Interviewer: The target is an HTH luxR-type domain-containing protein from Actinomycetes.

Target sequence: MTTAPDALGHSPHTDEPPVARVYQKPALSAREIEVLRHWLRGDSKLAVAADLHIALGTVNTHLTRIREKYALVGRDASTKTTLLVRALQDGIITIAEL

Starting minibinder: PSPAERRLQAKMAELKAKMKIVFNTAVKIIENDEDAEHKPTLADVREALNSPGERPIYVEGIEDLGLSKKHADEVFDEALNEVAAELAQ

Predicted structure:
């Protein structure tokens, strides 16, 4: 919402801080990070499930939650490629590991 | 070339090597994306890596290596074009 800038004042009288909205890290669990790292390093979901001793359905649930958490902070992660970008940006995986 | 030019060229080459690794990894991921309903294109990869309102990977060249945005953009485009040319072979 905008106001008349200088009559009410202020830079737009919406008070949302730009920094918090522009760049936020999602609150990923340790398990979500493990799933993401394995899947992004080239493992199939079935291989991830085997490596982590969880069901394939659980891998899919984790990936869905990861994508939802990124969407909540305004950072699209709907494809595996965008997830790679997000993981690199957030330090979850490094270029050297690729 | 002058010493300053050599330092600039080295920084650009370093960023380009990193960006090519990222692009080549993204290509492998596209081929193996178990969730994709449609095969993504290189344009989709470019868009994902340069999403609005985000800090794209090539911004690391600006912050870590001290490159101008212009030079980082040039490296980004060069890296993408080189990967695309390699894939066409």
């Amino acid at each position: 919402m905008t106001t008349a800038p200088d009559a009410l004042g202020h830079s737009p009288h919406t008070d949302e801080p730009p920094v918090a909205r522009v760049y936020q890290k999602p609150a990923l669990s340790a398990r979500e990070i493990e799933v993401l790292r394995h899947w992004l390093r080239g493992d199939s979901k079935l291989a991830v499930a085997a490596d982590l001793h969880i069901a394939l359905g659980t891998v899919n649930t984790h990936l869905t939650r990861i994508r939802e958490k990124y969407a909540l902070v305004g950072r699209d992660a709907s494809t595996k490629t965008t997830l790679l970008v997000r993981a690199l940006q957030d330090g979850i995986i490094t270029i050297a590991e690729l | 070339p002058s010493p300053a030019e050599r330092r600039l060229q080295a920084k650009m080459a370093e960023l380009k090597a990193k960006m090519k690794i990222v692009f080549n990894t993204a290509v492998k991921i596209i081929e193996n994306d178990e969730d994709a309903e449609h095969k993504p294109t290189l344009a989709d990869v470019r868009e994902a890596l340069n999403s609005p309102g985000e800090r794209p990977i090539y911004v690391e060249g600006i912050e870590d290596l001290g490159l101008s945005k212009k030079h980082a953009d040039e490296v980004f485009d060069e890296a993408l074009n080189e990967v695309a040319a390699e894939l066409a072979q």

Designer: Every structure and outcome here reflects a computed view of the interface, not a laboratory measurement.

Interviewer: The first candidate carries I29F, in the binder's first helix. Is it a stronger binder than the starting design, or a weaker one?

Designer: A far stronger one, by prediction, and it becomes the incumbent. Isoleucine rests against the target's L40, K80 and L84, and phenylalanine keeps those partners as the binder adjusts its position. The larger ring plausibly covers more of the nonpolar patch formed by the leucines and the lysine's hydrocarbon stem.

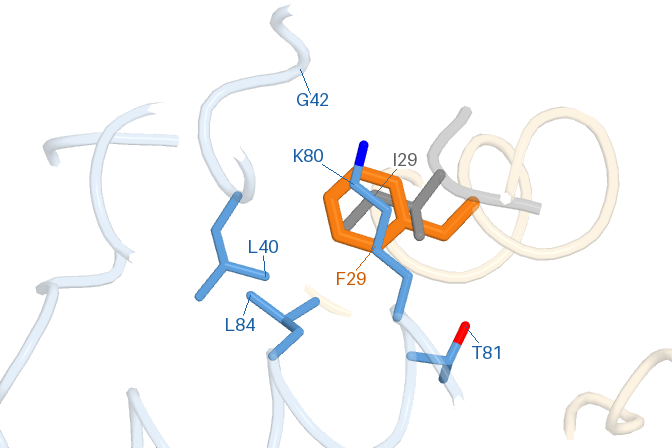
I29F beside target L40, G42, K80, T81 and L84, with the old side chain gray, the new one orange and target residues blue. These views use one predicted model apiece and draw its polar contacts as dashes; the discussion ignores those that don't recur across predictions.

Interviewer: Does K18L, in the same helix, impair binding?

Designer: Yes, predicted binding is impaired, so lysine stays. Both side chains lie against target I95, and binder E54 even gains a backbone hydrogen bond with target Q89. The contacts don't explain the decline.

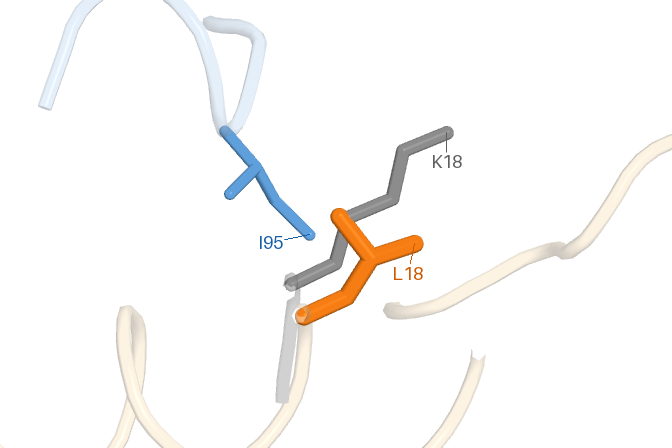
K18L with target I95.

Interviewer: What happens to binding when the binder carries V22L, one turn along?

Designer: It is predicted to deteriorate, and valine is kept. Valine meets the target's L88 and I95, whereas leucine meets L84 instead. The longer side chain may fit the original spot poorly, and a new hydrogen bond from binder S51 to target R86 doesn't compensate.

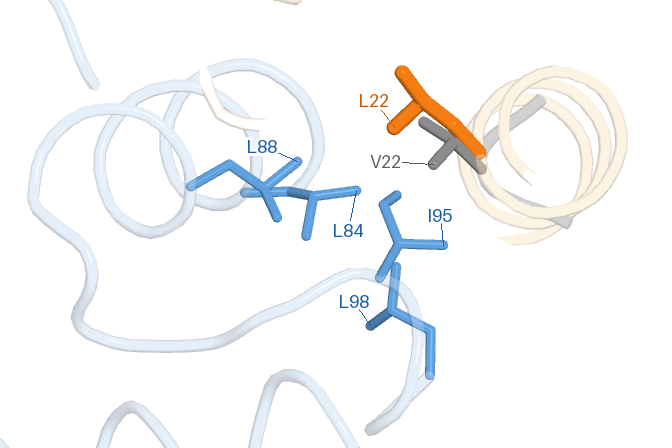
V22L among target L84, L88, I95 and L98.

Interviewer: Is R55Q, in a binder loop, a gain-of-affinity replacement?

Designer: Yes, modelled affinity improves, so the incumbent now carries I29F and R55Q. Arginine leans on target Y23 and hydrogen-bonds to it, while glutamine only grazes target V22. The binder resettles, bringing its F29 against target T81 and its E60 against target T94, though its D33 loses a hydrogen bond to the backbone of target K80. The benefit may come from that repositioning.

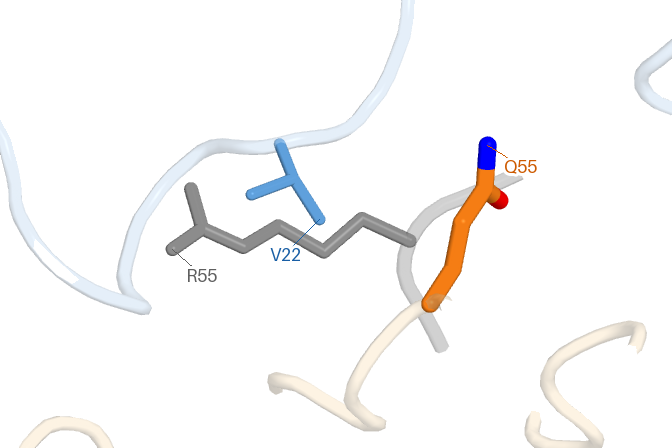
R55Q near target V22, with the old binder laid onto the new pose.

Interviewer: Is the K39P candidate stronger or weaker than the incumbent?

Designer: Weaker, the prediction says, and it is set aside. Neither residue at this loop position holds on to the target, but the binder moves and its A48 loses a backbone hydrogen bond with target R86. Proline restricts the backbone, which could alter the loop's shape.

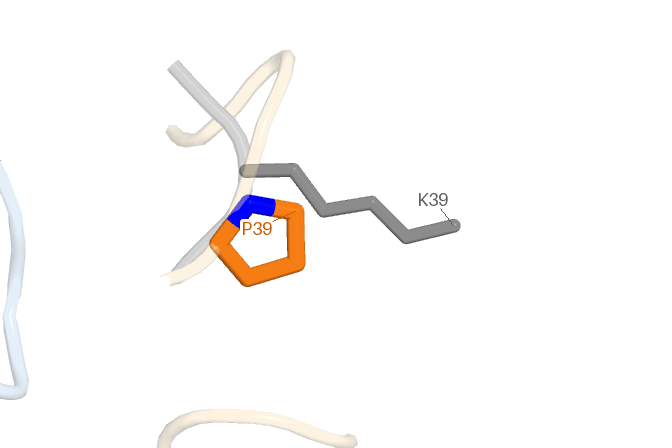
K39P, with no target residue close enough to draw.

Interviewer: Does E63L, another loop replacement, impair binding?

Designer: Yes, computed binding suffers, so glutamate remains. It has no lasting partner, while leucine reaches target A20 and binder E54 gains a salt bridge with target R86. However, the binder's F29, P40 and A48 come away from the target's T81, T79 and V85, respectively. The new contacts seem to cost more useful ones.

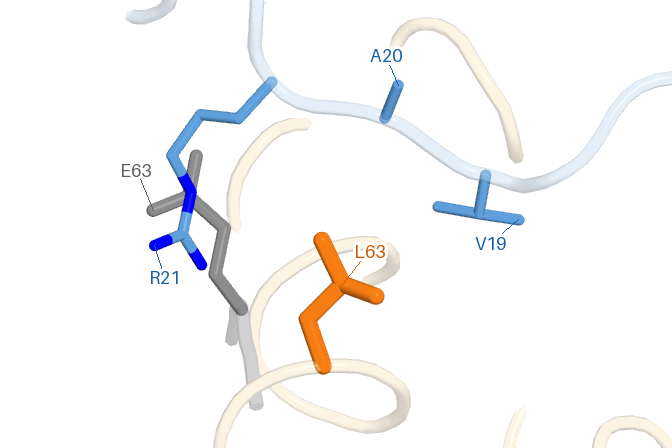
E63L near target V19, A20 and R21, with the old binder laid onto the new pose.

Interviewer: What happens to binding with Y58L?

Designer: It is expected to deteriorate sharply, and tyrosine stays. This loop residue lies against target Y23 and makes a backbone hydrogen bond with it; leucine does neither. The binder is also displaced, loosening contacts at its F29 and E34. The aromatic ring probably helps hold the loop where its backbone can bond.

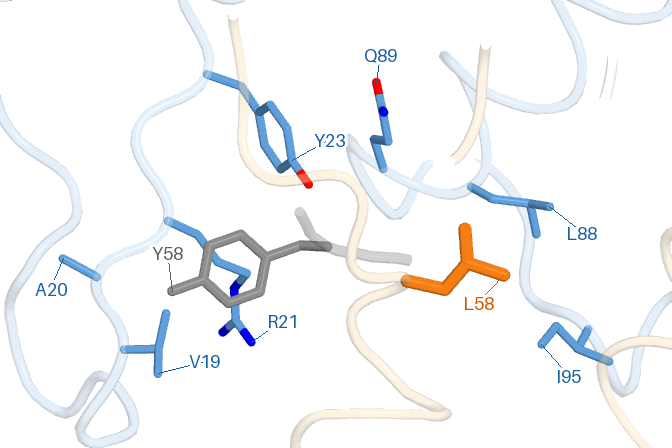
Y58L with target V19, A20, R21, Y23, L88, Q89 and I95.

Interviewer: Does E60F, in the same loop, bring a gain in affinity?

Designer: No, it reduces predicted affinity and is dropped. Glutamate pairs backbone to backbone with target L88, touches target T94 and hydrogen-bonds to the backbone of target I95. Phenylalanine merely brushes L88, and the binder sits differently. A bulky ring appears to be a poor substitute at a site organized by hydrogen bonds.

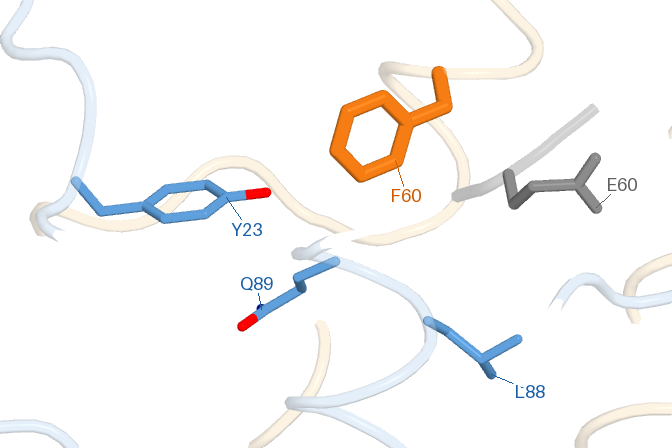
E60F near target Y23, L88 and Q89, with the old binder laid onto the new pose.

Interviewer: Which better describes the F29Q candidate, stronger or weaker?

Designer: Far weaker, as modelled, so phenylalanine is retained. The ring nestles among the target's L40, K80, T81 and L84, while glutamine only skims L40 and K80. Polar contacts gained by binder D33 and E54 don't rescue it. With phenylalanine also ahead of isoleucine, this patch seems to reward a large hydrophobic surface.

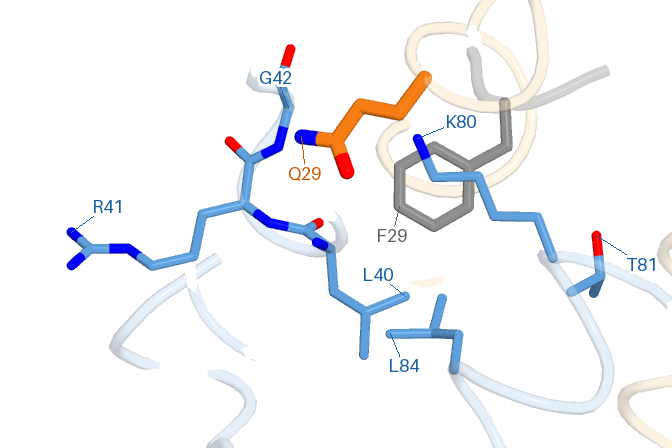
F29Q with target L40, R41, G42, K80, T81 and L84.

Interviewer: Does D35N, in the loop after the first helix, impair binding?

Designer: Yes, severely in the prediction, and aspartate stays. It forms salt bridges with the target's K45 and R67. Asparagine is almost the same size but neutral, and keeps neither; neighboring binder E34 also lets go of target S44 and K45. That points to the negative charge as the loop's anchor.

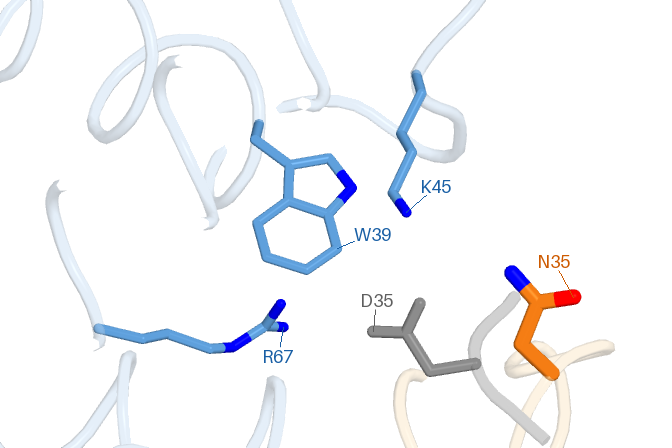
D35N with target W39, K45 and R67.

Interviewer: What happens when the binder carries E63K?

Designer: Predicted binding deteriorates, so the incumbent stands. Neither side chain engages the target consistently, and although the binder moves, its D33 regains the hydrogen bond to target K80. The contacts offer no clear cause. Since leucine also falls short here, glutamate may help indirectly through its charge.

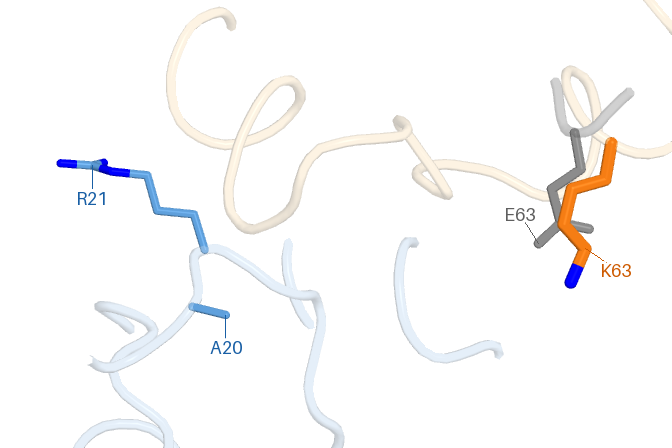
E63K near target A20 and R21.

Interviewer: Is V45I, in the second helix, a gain-of-affinity replacement?

Designer: No, computed affinity falls greatly, and valine is kept. Valine sits against target T81, a contact isoleucine loses. The binder's F29 and P40 also part from target T81 and T79, and its A48 loses the bond with target R86. Perhaps there is no room for even one extra carbon, forcing the binder to move.

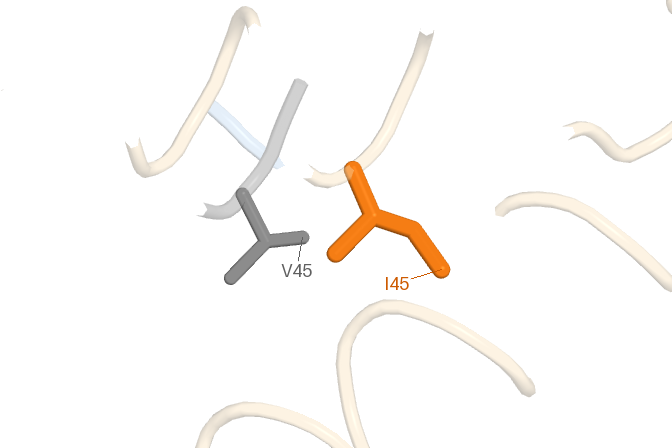
V45I, with the old binder laid onto the new pose and no target residue close enough to draw.

Interviewer: Does K28L, in the first helix, make a stronger binder or a weaker one?

Designer: A weaker one, by prediction, and it is not adopted. Neither lysine nor leucine has a regular partner on the target, yet the binder docks in a different arrangement. Local contacts don't account for that.

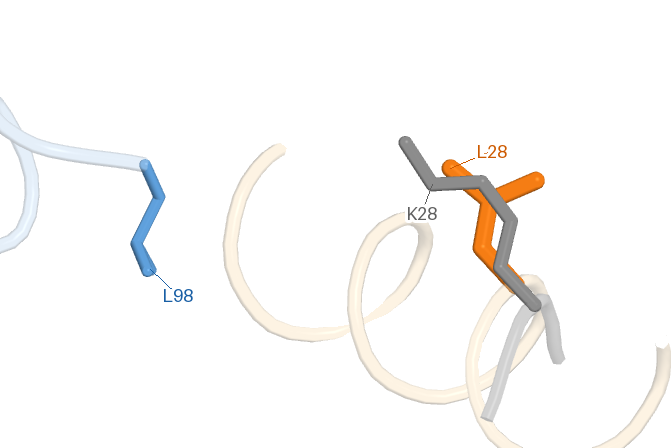
K28L near target L98.

Interviewer: Does D44S, in the second helix, impair binding?

Designer: No, modelled binding is left about the same, and the incumbent keeps its place. Aspartate lightly touches the target's T79, T81 and T82. Serine hydrogen-bonds to T81, and binder Y58 picks up target R21. A new hydrogen bond may bring little when it only replaces one with water.

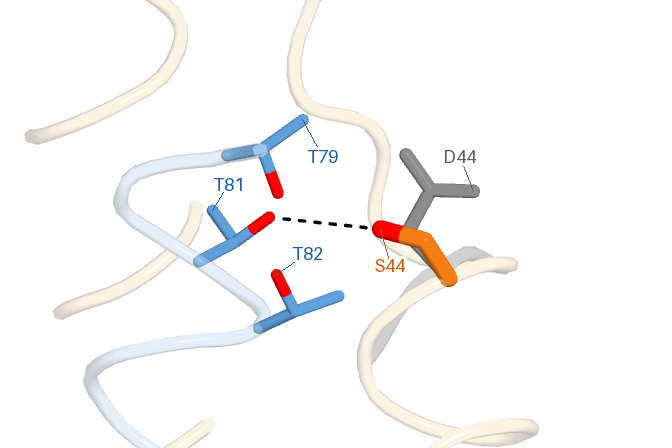
D44S with target T79, T81 and T82.

Interviewer: What happens to binding with E34D?

Designer: It is predicted to deteriorate, so glutamate stays. From its loop, glutamate lies along the target's S44 and K45 and hydrogen-bonds to the K45 backbone. Aspartate keeps the charge but loses those contacts, presumably because it is one carbon too short.

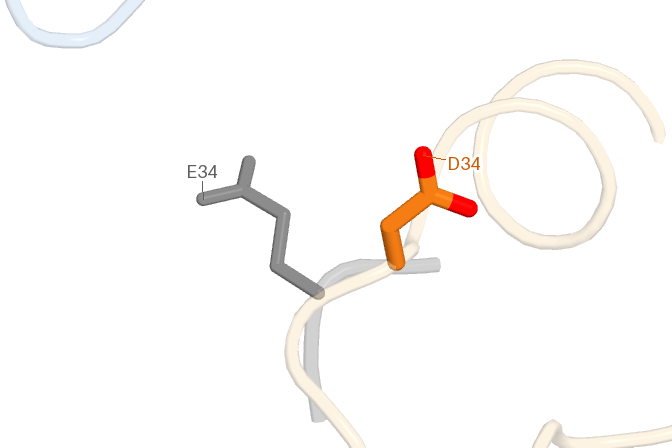
E34D, with the old binder laid onto the new pose and no target residue close enough to draw.

Interviewer: Does Q55K raise affinity?

Designer: No, expected affinity is essentially unchanged, and glutamine remains. Its faint contact with target V22 disappears with lysine, at no evident cost. This suggests the earlier gain owes more to removing arginine in particular than to adding glutamine or shedding a positive charge.

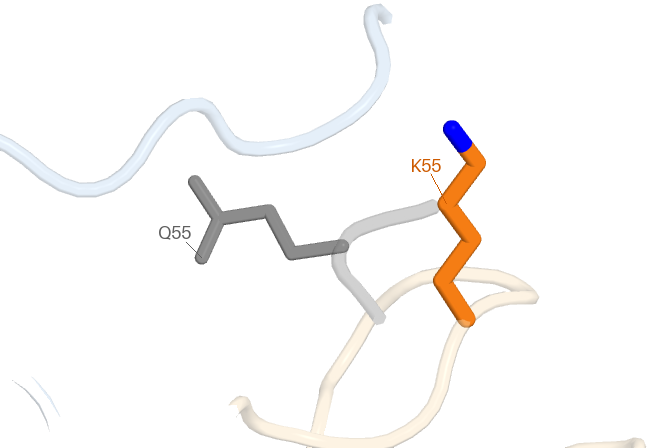
Q55K, with the old binder laid onto the new pose and no target residue close enough to draw.

Interviewer: Is the T25G candidate stronger or weaker than the incumbent?

Designer: Much weaker in the prediction, so threonine is kept. From the first helix it presses against the target's L84 and L98, while glycine scarcely reaches L84. Removing the side chain probably leaves a gap and may destabilize the helix. Renewed contact between binder D33 and target K80 doesn't offset the loss.

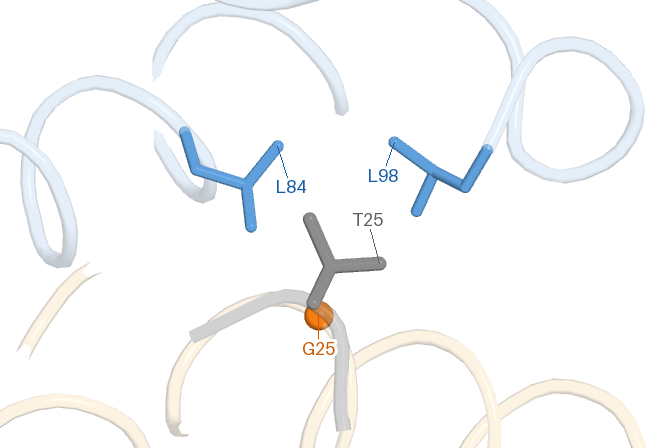
T25G with target L84 and L98.

Interviewer: Does D35V impair binding?

Designer: Yes, predicted binding is impaired, and the incumbent holds. As with asparagine, the salt bridges to target K45 and R67 vanish and binder E34 loses its grip. The decline is smaller, possibly because the repositioned binder brings its E54 and P56 to target Q89 and its I57 to target I95.

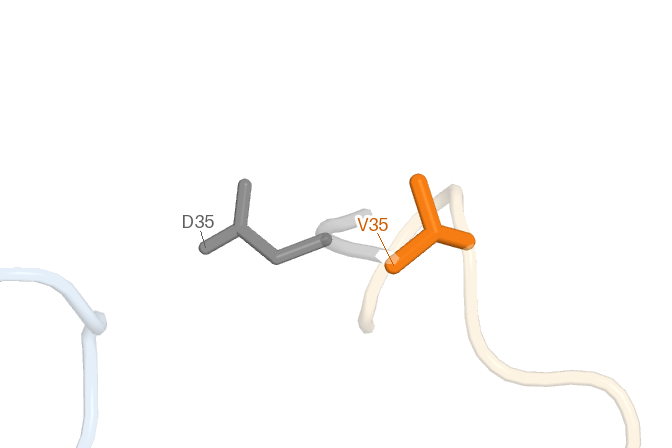
D35V, with the old binder laid onto the new pose and no target residue close enough to draw.

Interviewer: Which design is best overall?

Designer: The one carrying I29F and R55Q, which is predicted to bind far better than the start, with a confidently modelled interface.

Final sequence: PSPAERRLQAKMAELKAKMKIVFNTAVKFIENDEDAEHKPTLADVREALNSPGEQPIYVEGIEDLGLSKKHADEVFDEALNEVAAELAQ

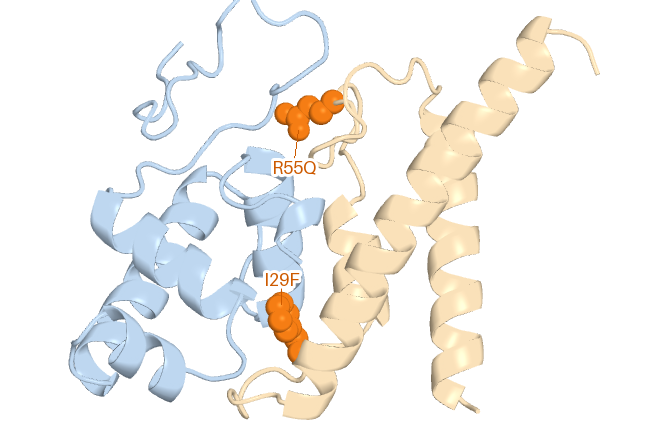
The whole final complex, with the target pale blue, the binder pale orange and the side chains that differ from the start as orange spheres.

Interviewer: What does this target want from a binder?

Designer: The predictions favor a closely fitted, largely nonpolar center. That means a large aromatic residue at binder position 29 against target L40, K80, T81 and L84, with compact branched side chains nearby: binder V22 against target L88 and I95, binder T25 against target L84 and L98, and binder V45 against target T81.

In the binder's loops, they favor a negative charge at 35 for target K45 and R67, glutamate's reach at 34 for the K45 backbone, tyrosine at 58 against target Y23, and glutamate at 60 for hydrogen bonds to the target's backbone at L88 and I95. At 55, glutamine is preferred to arginine, and lysine does about as well as glutamine.

They argue against enlarging those valines, stripping the side chain from 25, putting a polar residue like glutamine at 29, neutralizing 35 or shortening 34. They also counsel care at binder positions 28, 39 and 63, where replacements lower predicted binding even though the original residues make no lasting contact with the target.